# Nanobody substitutions against thioredoxin

Target, thioredoxin: MKLEVLGTGCTKCKRMYDNVTEAVKKSGVLAEVTKVEALEEIVSRGVMMTPSLFLDGEEVVAGRVPTVNEIIEIIKENA

Starting nanobody (numbered sequentially, as is the target): QLQLVESGGGLVQPGGSLRLSCEASGFIFGIDDEGWYRQAPGKQRELVAFIDSGGSTDYADSVKGRFTISRDNAKNTVYLQMNSLRPEDTAIYYCAKFVYEPLPGDTILRPYWGKGTPVTVSS

Structure prediction before any mutation:
């Protein structure tokens, strides 16, 4: 499982990254987390709102910061 | 190359104690976030105990007051002291180390896992 947090380093983007990494650690799922901050890559992925969360190449959250528990549920539903 | 080796598992009676060790070898770049996880037959892997790079700890509710995670930085070893063991603690226990790998424009959180050490609590 690959989780990608797309955002240019804003406060919400940092909160999203922190929540995603905590969710991975708490869930025990075999997932790596990538923080993508390069604007060119964010635009090329078609991201309209940041922060954005991608799960195995599919955008699952756009423009908001889900809670740690919500991210754990997303991870478990797609594990 | 980072390698994690767990030891200290085995068969123990209910109410007994075990101490698990997880020795990290390879590259030493500082103190990472580390944890103990377990997987019982037919269940998902679950967090048991966690220690962050600053030394703060967290525990699953089911083990609070019975299990203690600790770290010896000089030995690159993380311990799990398991007291008052119960049959429901029976599982394969895994240690994990979470490494942040900087790349140009990206940062990757990469988990490293040990092979696991089995713990059986049975009378």
């Amino acid at each position: 499982m690959k989780l990608e947090v797309l955002g240019t380093g804003c406060t919400k983007c940092k909160r999203m990254y922190d929540n995603v990494t905590e969710a991975v650690k708490k869930s025990g799922v075999l997932a790596e987390v990538t923080k993508v901050e390069a604007l060119e890559e964010i635009v090329s992925r078609g991201v309209m709102m940041t922060p954005s969360l991608f799960l195995d190449g599919e955008e699952v959250v756009a423009g908001r910061v889900p809670t740690v528990n919500e991210i754990i549920e997303i991870i478990k539903e797609n594990a | 190359q980072l390698q994690l080796v767990e030891s200290g598992g085995g068969l123990v009676q209910p109410g007994g104690s075990l101490r698990l060790s997880c020795e990290a070898s390879g590259f030493i770049f500082g103190i990472d976030d580390e944890g103990w996880y377990r997987q019982a037959p037919g269940k998902q892997r679950e967090l048991v105990a966690f220690i962050d790079s600053g030394g703060s700890t967290d525990y699953a509710d089911s083990v609070k007051g019975r299990f203690t995670i600790s770290r010896d930085n000089a030995k690159n070893t993380v311990y799990l002291q398991m007291n008052s063991l119960r049959p429901e603690d029976t599982a394969i226990y895994y240690c994990a180390k979470f490494v942040y790998e900087p790349l140009p424009g990206d940062t990757i959180l990469r988990p490293y896992w040990g092979k696991g050490t089995p713990v059986t609590v049975s009378s």

All structures and effects on binding described here come from computation, not from measurement.

## Round 1: P111D

Q: What does P111D, in the binder's CDR3 loop, do?

A: It improves predicted binding, and the variant becomes the parent sequence, the one on which new substitutions are made. The starting design has no reliably modelled pose, whereas Asp111 rests against target Leu30 and Ala31 and hydrogen-bonds to the Ala31 backbone, including through its own main chain. Proline lacks a backbone NH, so replacing it plausibly allows this strand-like pairing.

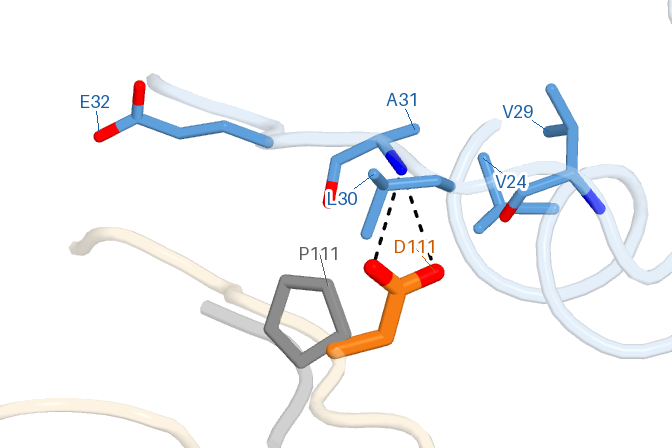
P111D, with the old side chain gray, the new one orange, and target Val24, Val29, Leu30, Ala31 and Glu32 blue. These views use one predicted model apiece and draw its polar contacts as dashes; some don't hold up in repeat predictions, and the text doesn't count them.

## Round 2: Y100E

Q: How does Y100E, also in CDR3, fare?

A: It is expected to hurt, so the parent sequence stays. Tyr100 only grazes Thr21 and Lys25 on a target helix, while Glu100 hydrogen-bonds to target Tyr17. Elsewhere, binder Asp106 loses its packing against target Lys35, which may offset the new bond.

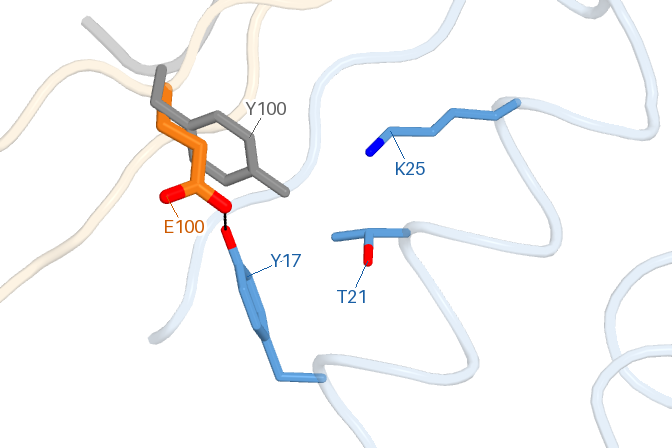
Y100E with target Tyr17, Thr21 and Lys25.

## Round 3: D106G

Q: What follows when D106G removes a CDR3 side chain?

A: Predicted binding is reduced, and the substitution is dropped. Asp106 lies against target Lys35, which glycine hardly reaches, and binder Ile108 loses contact with target Thr34. A side chain here may help steady the loop.

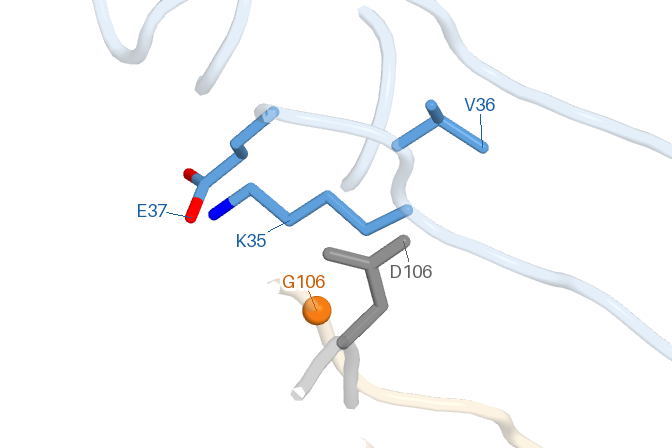
D106G with target Lys35, Val36 and Glu37.

## Round 4: F98T

Q: What is the effect of F98T, near the start of CDR3?

A: It is strongly disfavored by the calculation, and Phe98 stays. The phenyl ring packs against target Lys25, while the threonine variant cannot be placed with confidence. A broad ring probably suits the hydrocarbon stem of lysine better than a small polar group does.

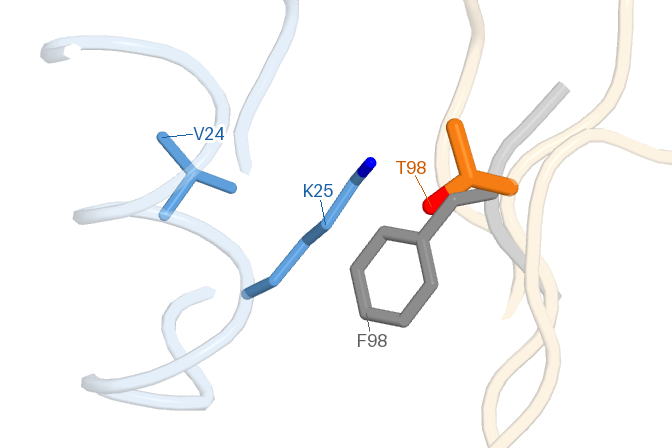
F98T, laid onto the earlier design's pose, with target Val24 and Lys25.

## Round 5: R110N

Q: How does the CDR3 substitution R110N compare with the parent sequence?

A: It gives a far poorer predicted binder and is set aside. Arg110 forms a salt bridge with Glu32 on a target strand, and with asparagine the pose becomes uncertain. The lost charge, the shorter reach or both may be responsible.

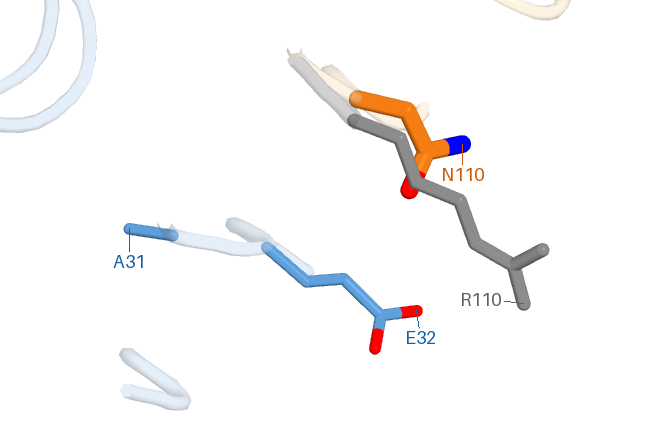
R110N with target Ala31 and Glu32.

## Round 6: F98Y, Y100Q and R110K

Q: What happens when F98Y, Y100Q and R110K are combined?

A: The variant underperforms in silico and is not kept. In the parent sequence, Phe98 meets target Lys25, Tyr100 brushes target Thr21 and Lys25, and Arg110 pairs with target Glu32. The variant has no dependable pose, and no single substitution can be blamed.

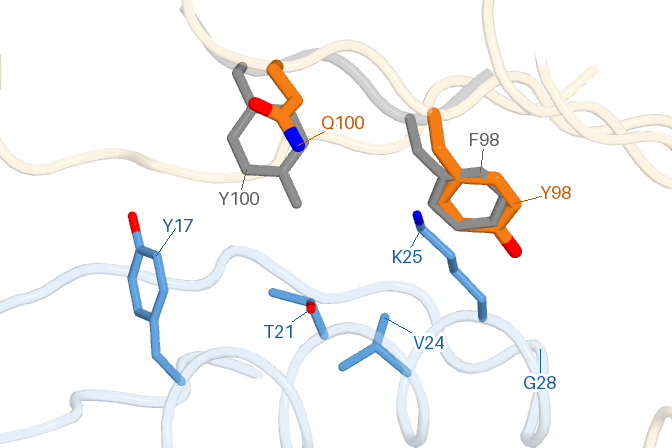
F98Y and Y100Q with target Tyr17, Thr21, Val24, Lys25 and Gly28.

## Round 7: D106R

Q: What does reversing a charge with D106R do?

A: It is expected to help, and it enters the parent sequence. Where Asp106 leans on target Lys35, Arg106 lies along target Thr34 and Val36 and forms a salt bridge with target Glu41. A long, positive side chain appears well suited to reaching this acid. Binder Gly105 also gains a backbone hydrogen bond with target Glu37, although binder Ile108 and Trp113 lose contact with target Thr34 and Leu30, respectively.

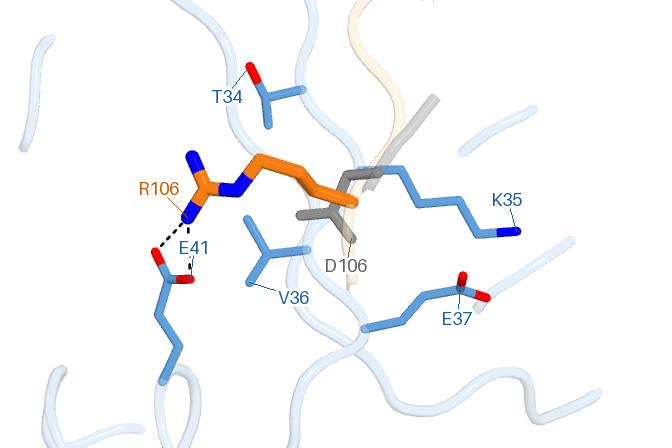
D106R with target Thr34, Lys35, Val36, Glu37 and Glu41.

## Round 8: L109I

Q: How does L109I, an exchange of isomers in CDR3, fare?

A: Predicted binding is greatly reduced, so Leu109 remains. Both residues touch target Thr21 and Val33 and pair with the Val33 backbone. Isoleucine adds contact with target Tyr17, while binder Arg106 loses target Val36. These modest shifts do not explain so large a drop.

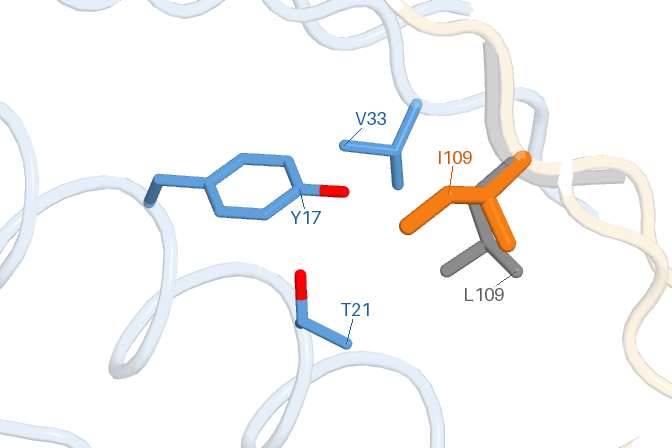
L109I with target Tyr17, Thr21 and Val33.

## Round 9: G105K, I108F and D111I

Q: What comes of making G105K, I108F and D111I together in CDR3?

A: The set is expected to hurt badly and is discarded. In the parent sequence, Gly105 bonds to the backbone of target Glu37 and Ala38, Ile108 sits against target Glu32, and Asp111 bonds to target Ala31. No trustworthy pose emerges for the variant. Added bulk or the loss of a polar group could matter, but the effects cannot be separated.

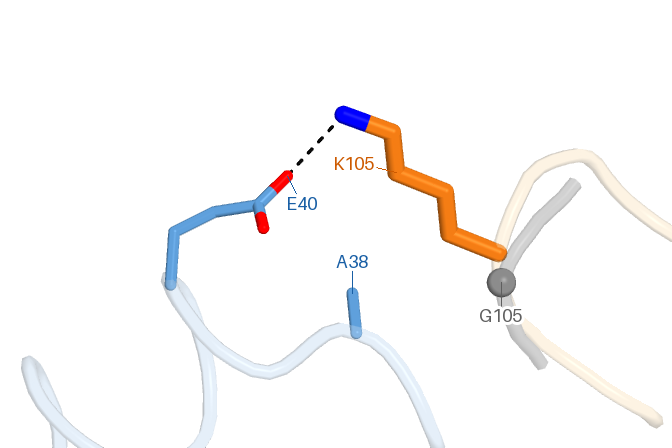
G105K with target Ala38 and Glu40.

## Round 10: I108F, L109V and D111T

Q: And what of I108F together with L109V and D111T?

A: This variant is a much poorer predicted binder, and the parent sequence stands. The original residues line target Leu30 through Val33, with Leu109 also reaching target Thr21. The variant's placement is too uncertain to show which substitution matters.

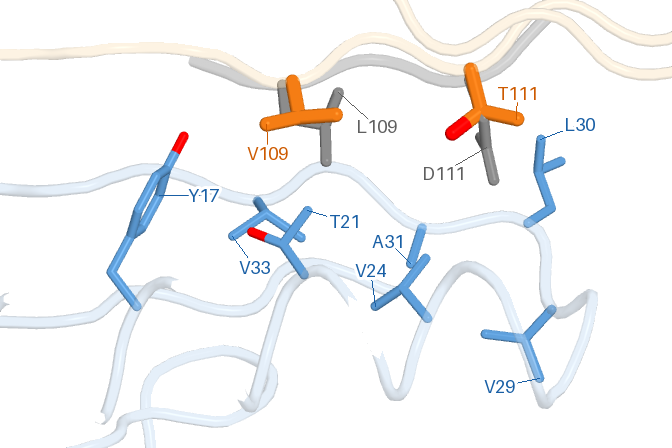
L109V and D111T with target Tyr17, Thr21, Leu30, Ala31 and Val33.

## Round 11: R106L

Q: How does a nonpolar side chain perform in R106L?

A: It underperforms by a wide margin in silico, so Arg106 is retained. Arginine contacts target Thr34, Val36 and Glu41, whereas the leucine variant finds no convincing pose. Leucine cannot form the salt bridge to Glu41, suggesting that nonpolar packing alone is insufficient here.

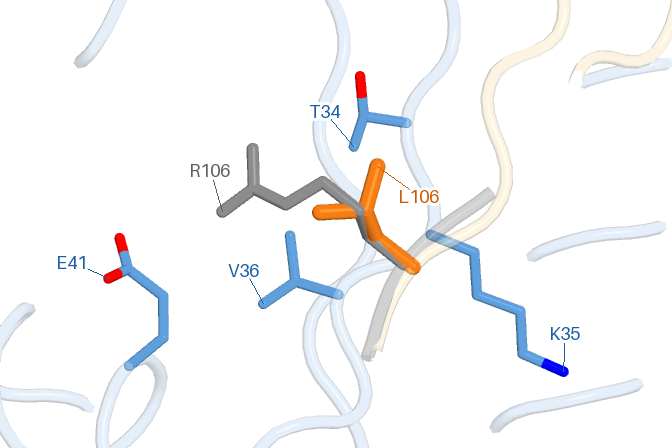
R106L with target Thr34, Lys35, Val36 and Glu41.

## Round 12: R106E

Q: What happens when R106E puts an acid at that position?

A: The calculation heavily disfavors it, and Arg106 again stays. Glu106 still touches target Thr34 but loses target Val36 and the salt bridge to Glu41. Repulsion between the acids may add to the cost.

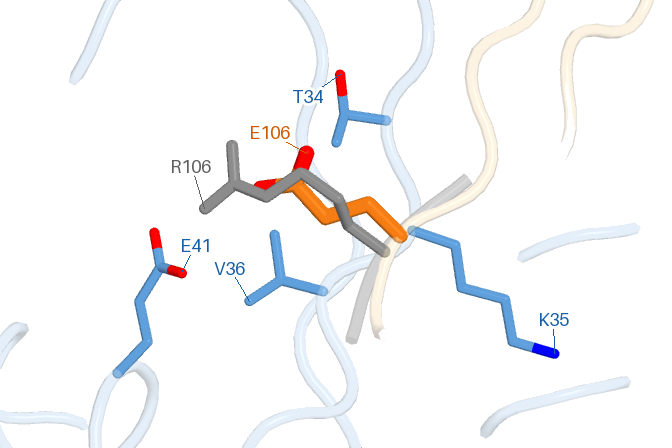
R106E with target Thr34, Lys35, Val36 and Glu41.

## Round 13: Y100E, E101D and D111N

Q: What is the joint effect of Y100E, E101D and D111N in CDR3?

A: Predicted binding is greatly improved, and all three join the parent sequence. Tyr100, which in the outgoing parent hydrogen-bonds to target Lys25, gives way to a glutamate bonded to target Tyr17. Position 101 has no consistent target contact before or after. Asn111 keeps the packing against target Leu30 and the bond to the Ala31 backbone, and adds a bond to the backbone of target Val29. Binder Thr107 also gains packing against target Lys35.

Asparagine's amide can donate hydrogen bonds to backbone carbonyls, as aspartate's carboxylate cannot, which may contribute. Still, the gain belongs to the set, and Y100E alone is disfavored on the earlier parent in round 2.

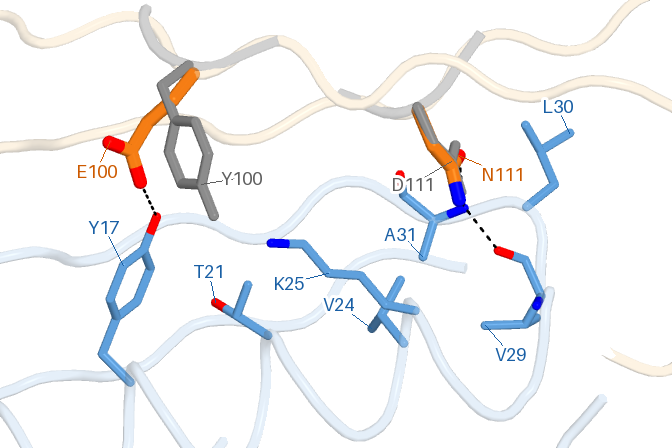
D111N and Y100E with target Tyr17, Lys25, Val29, Leu30 and Ala31.

## Round 14: G105A, R106K and N111S

Q: How do G105A, R106K and N111S fare as a group?

A: They make a far poorer predicted binder and are not carried forward. Ala105 keeps glycine's backbone bond with target Glu37 but now only touches target Ala38. Lys106 preserves the contacts with target Thr34 and Glu41. Ser111 bonds to target Ala31 but loses Val29 and Leu30. The losses point toward binder positions 105 and 111, though neither is tested alone.

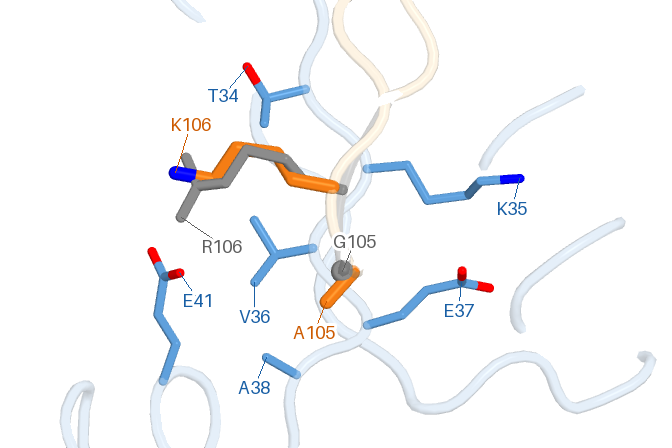
R106K and G105A with target Thr34, Glu37, Ala38 and Glu41.

## Round 15: L109I

Q: What does L109I do in the current parent sequence?

A: It again sharply reduces predicted binding and is dropped. Ile109 keeps the backbone pairing with target Val33 but loses leucine's contact with target Thr21, while binder Ile108 gains target Thr34. The contacts differ from those in round 8, so the shared cause may be a poor fit for a side chain that branches next to the backbone.

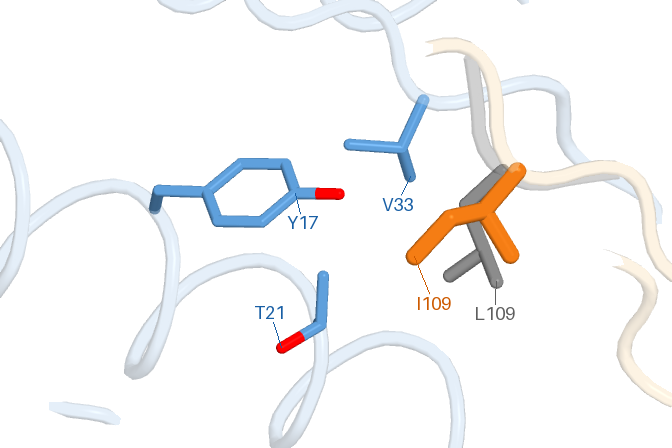
L109I with target Tyr17, Thr21 and Val33.

## Round 16: L109Y

Q: What about an aromatic ring there, with L109Y?

A: Predicted binding is essentially unchanged, and the parent sequence keeps Leu109. Tyrosine retains the contact with target Thr21 and the backbone bond to target Val33, and also packs against that valine. Like leucine, it is unbranched at the beta carbon, which may be why it is tolerated.

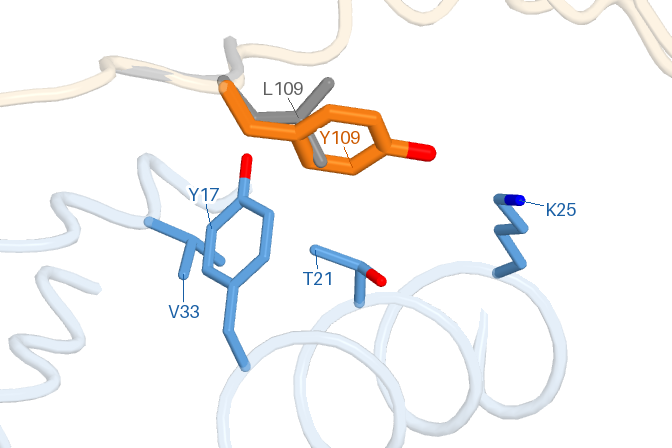
L109Y with target Tyr17, Thr21, Lys25 and Val33.

## Round 17: I108D

Q: How does the design respond to I108D?

A: The substitution is expected to hurt considerably, so Ile108 stays. Isoleucine rests against target Glu32, whereas aspartate hydrogen-bonds to target Thr34, and binder Arg106 loses its salt bridge to target Glu41. A negative charge near Glu32 may unsettle this stretch of the loop.

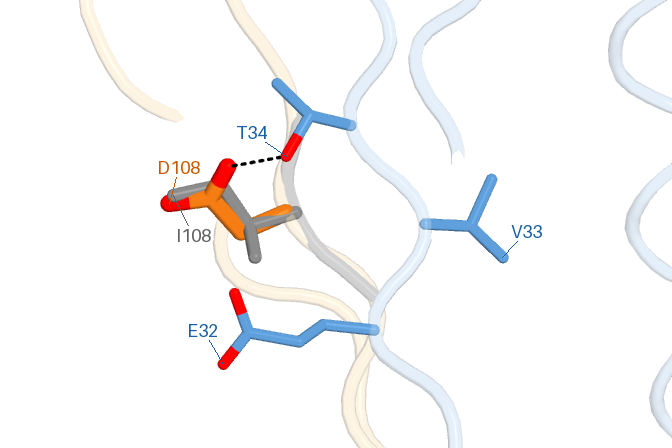
I108D with target Glu32, Val33 and Thr34.

## Round 18: T107S

Q: What results when T107S removes a methyl group from CDR3?

A: The variant underperforms in silico and is not adopted. Ser107 keeps threonine's backbone hydrogen bond with target Lys35 but no longer packs against it. Binder Ile108 gains contact with target Thr34, which apparently does not make up for the missing methyl.

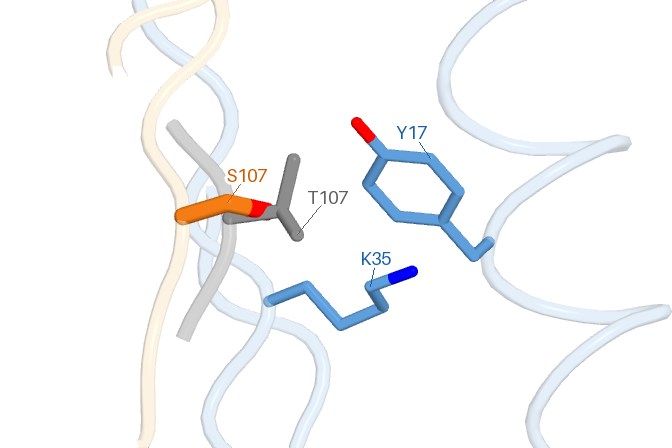
T107S with target Tyr17 and Lys35.

## The best design

The round 13 design is the best overall, and a far better predicted binder than the start. It carries Y100E, E101D, D106R and P111N, the last by way of aspartate.

Final sequence: QLQLVESGGGLVQPGGSLRLSCEASGFIFGIDDEGWYRQAPGKQRELVAFIDSGGSTDYADSVKGRFTISRDNAKNTVYLQMNSLRPEDTAIYYCAKFVEDPLPGRTILRNYWGKGTPVTVSS

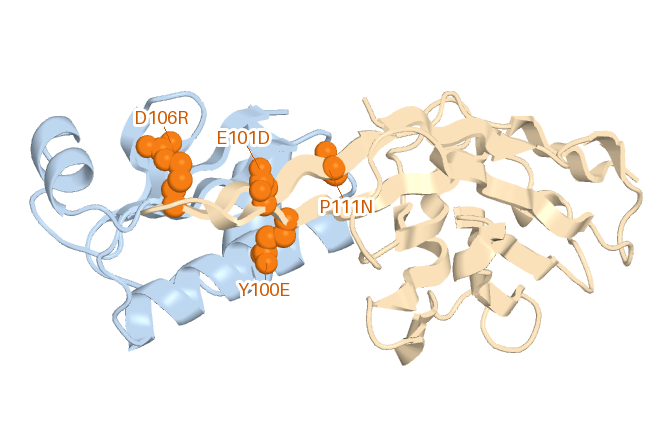
The whole final complex, with the target pale blue, the binder pale orange and the side chains that differ from the start as orange spheres.

## What this target wants from a binder

The predictions favor a CDR3 that runs alongside a target strand and its flanking loops. Binder Gly105, Thr107 and Leu109 pair backbone to backbone with target Glu37/Ala38, Lys35 and Val33, respectively, and binder Asn111 bonds to the backbone of target Val29 and Ala31. Long, positive side chains are favored along this stretch, with binder Arg106 reaching target Glu41 and binder Arg110 reaching target Glu32.

On the target helix, Lys25 is met by the binder's aromatic Phe50 and Phe98, a salt bridge from CDR1 Asp33, and a hydrogen bond to its backbone from framework Tyr37. Binder Tyr37 and Trp113 also cover target Gly28. Of these positions, only 98 is varied, and phenylalanine is preferred.

Elsewhere in the binder, the calculation favors threonine over serine at 107, nonpolar isoleucine over aspartate at 108, and leucine or tyrosine at 109. Support for glycine at 105, an amide at 111 and glutamate at 100, bonded to target Tyr17, comes only from combined substitutions.

The predictions argue against proline at 111, beta branching at 109, acids at 106 or 108, a small polar residue at 98, and neutral replacements for either arginine.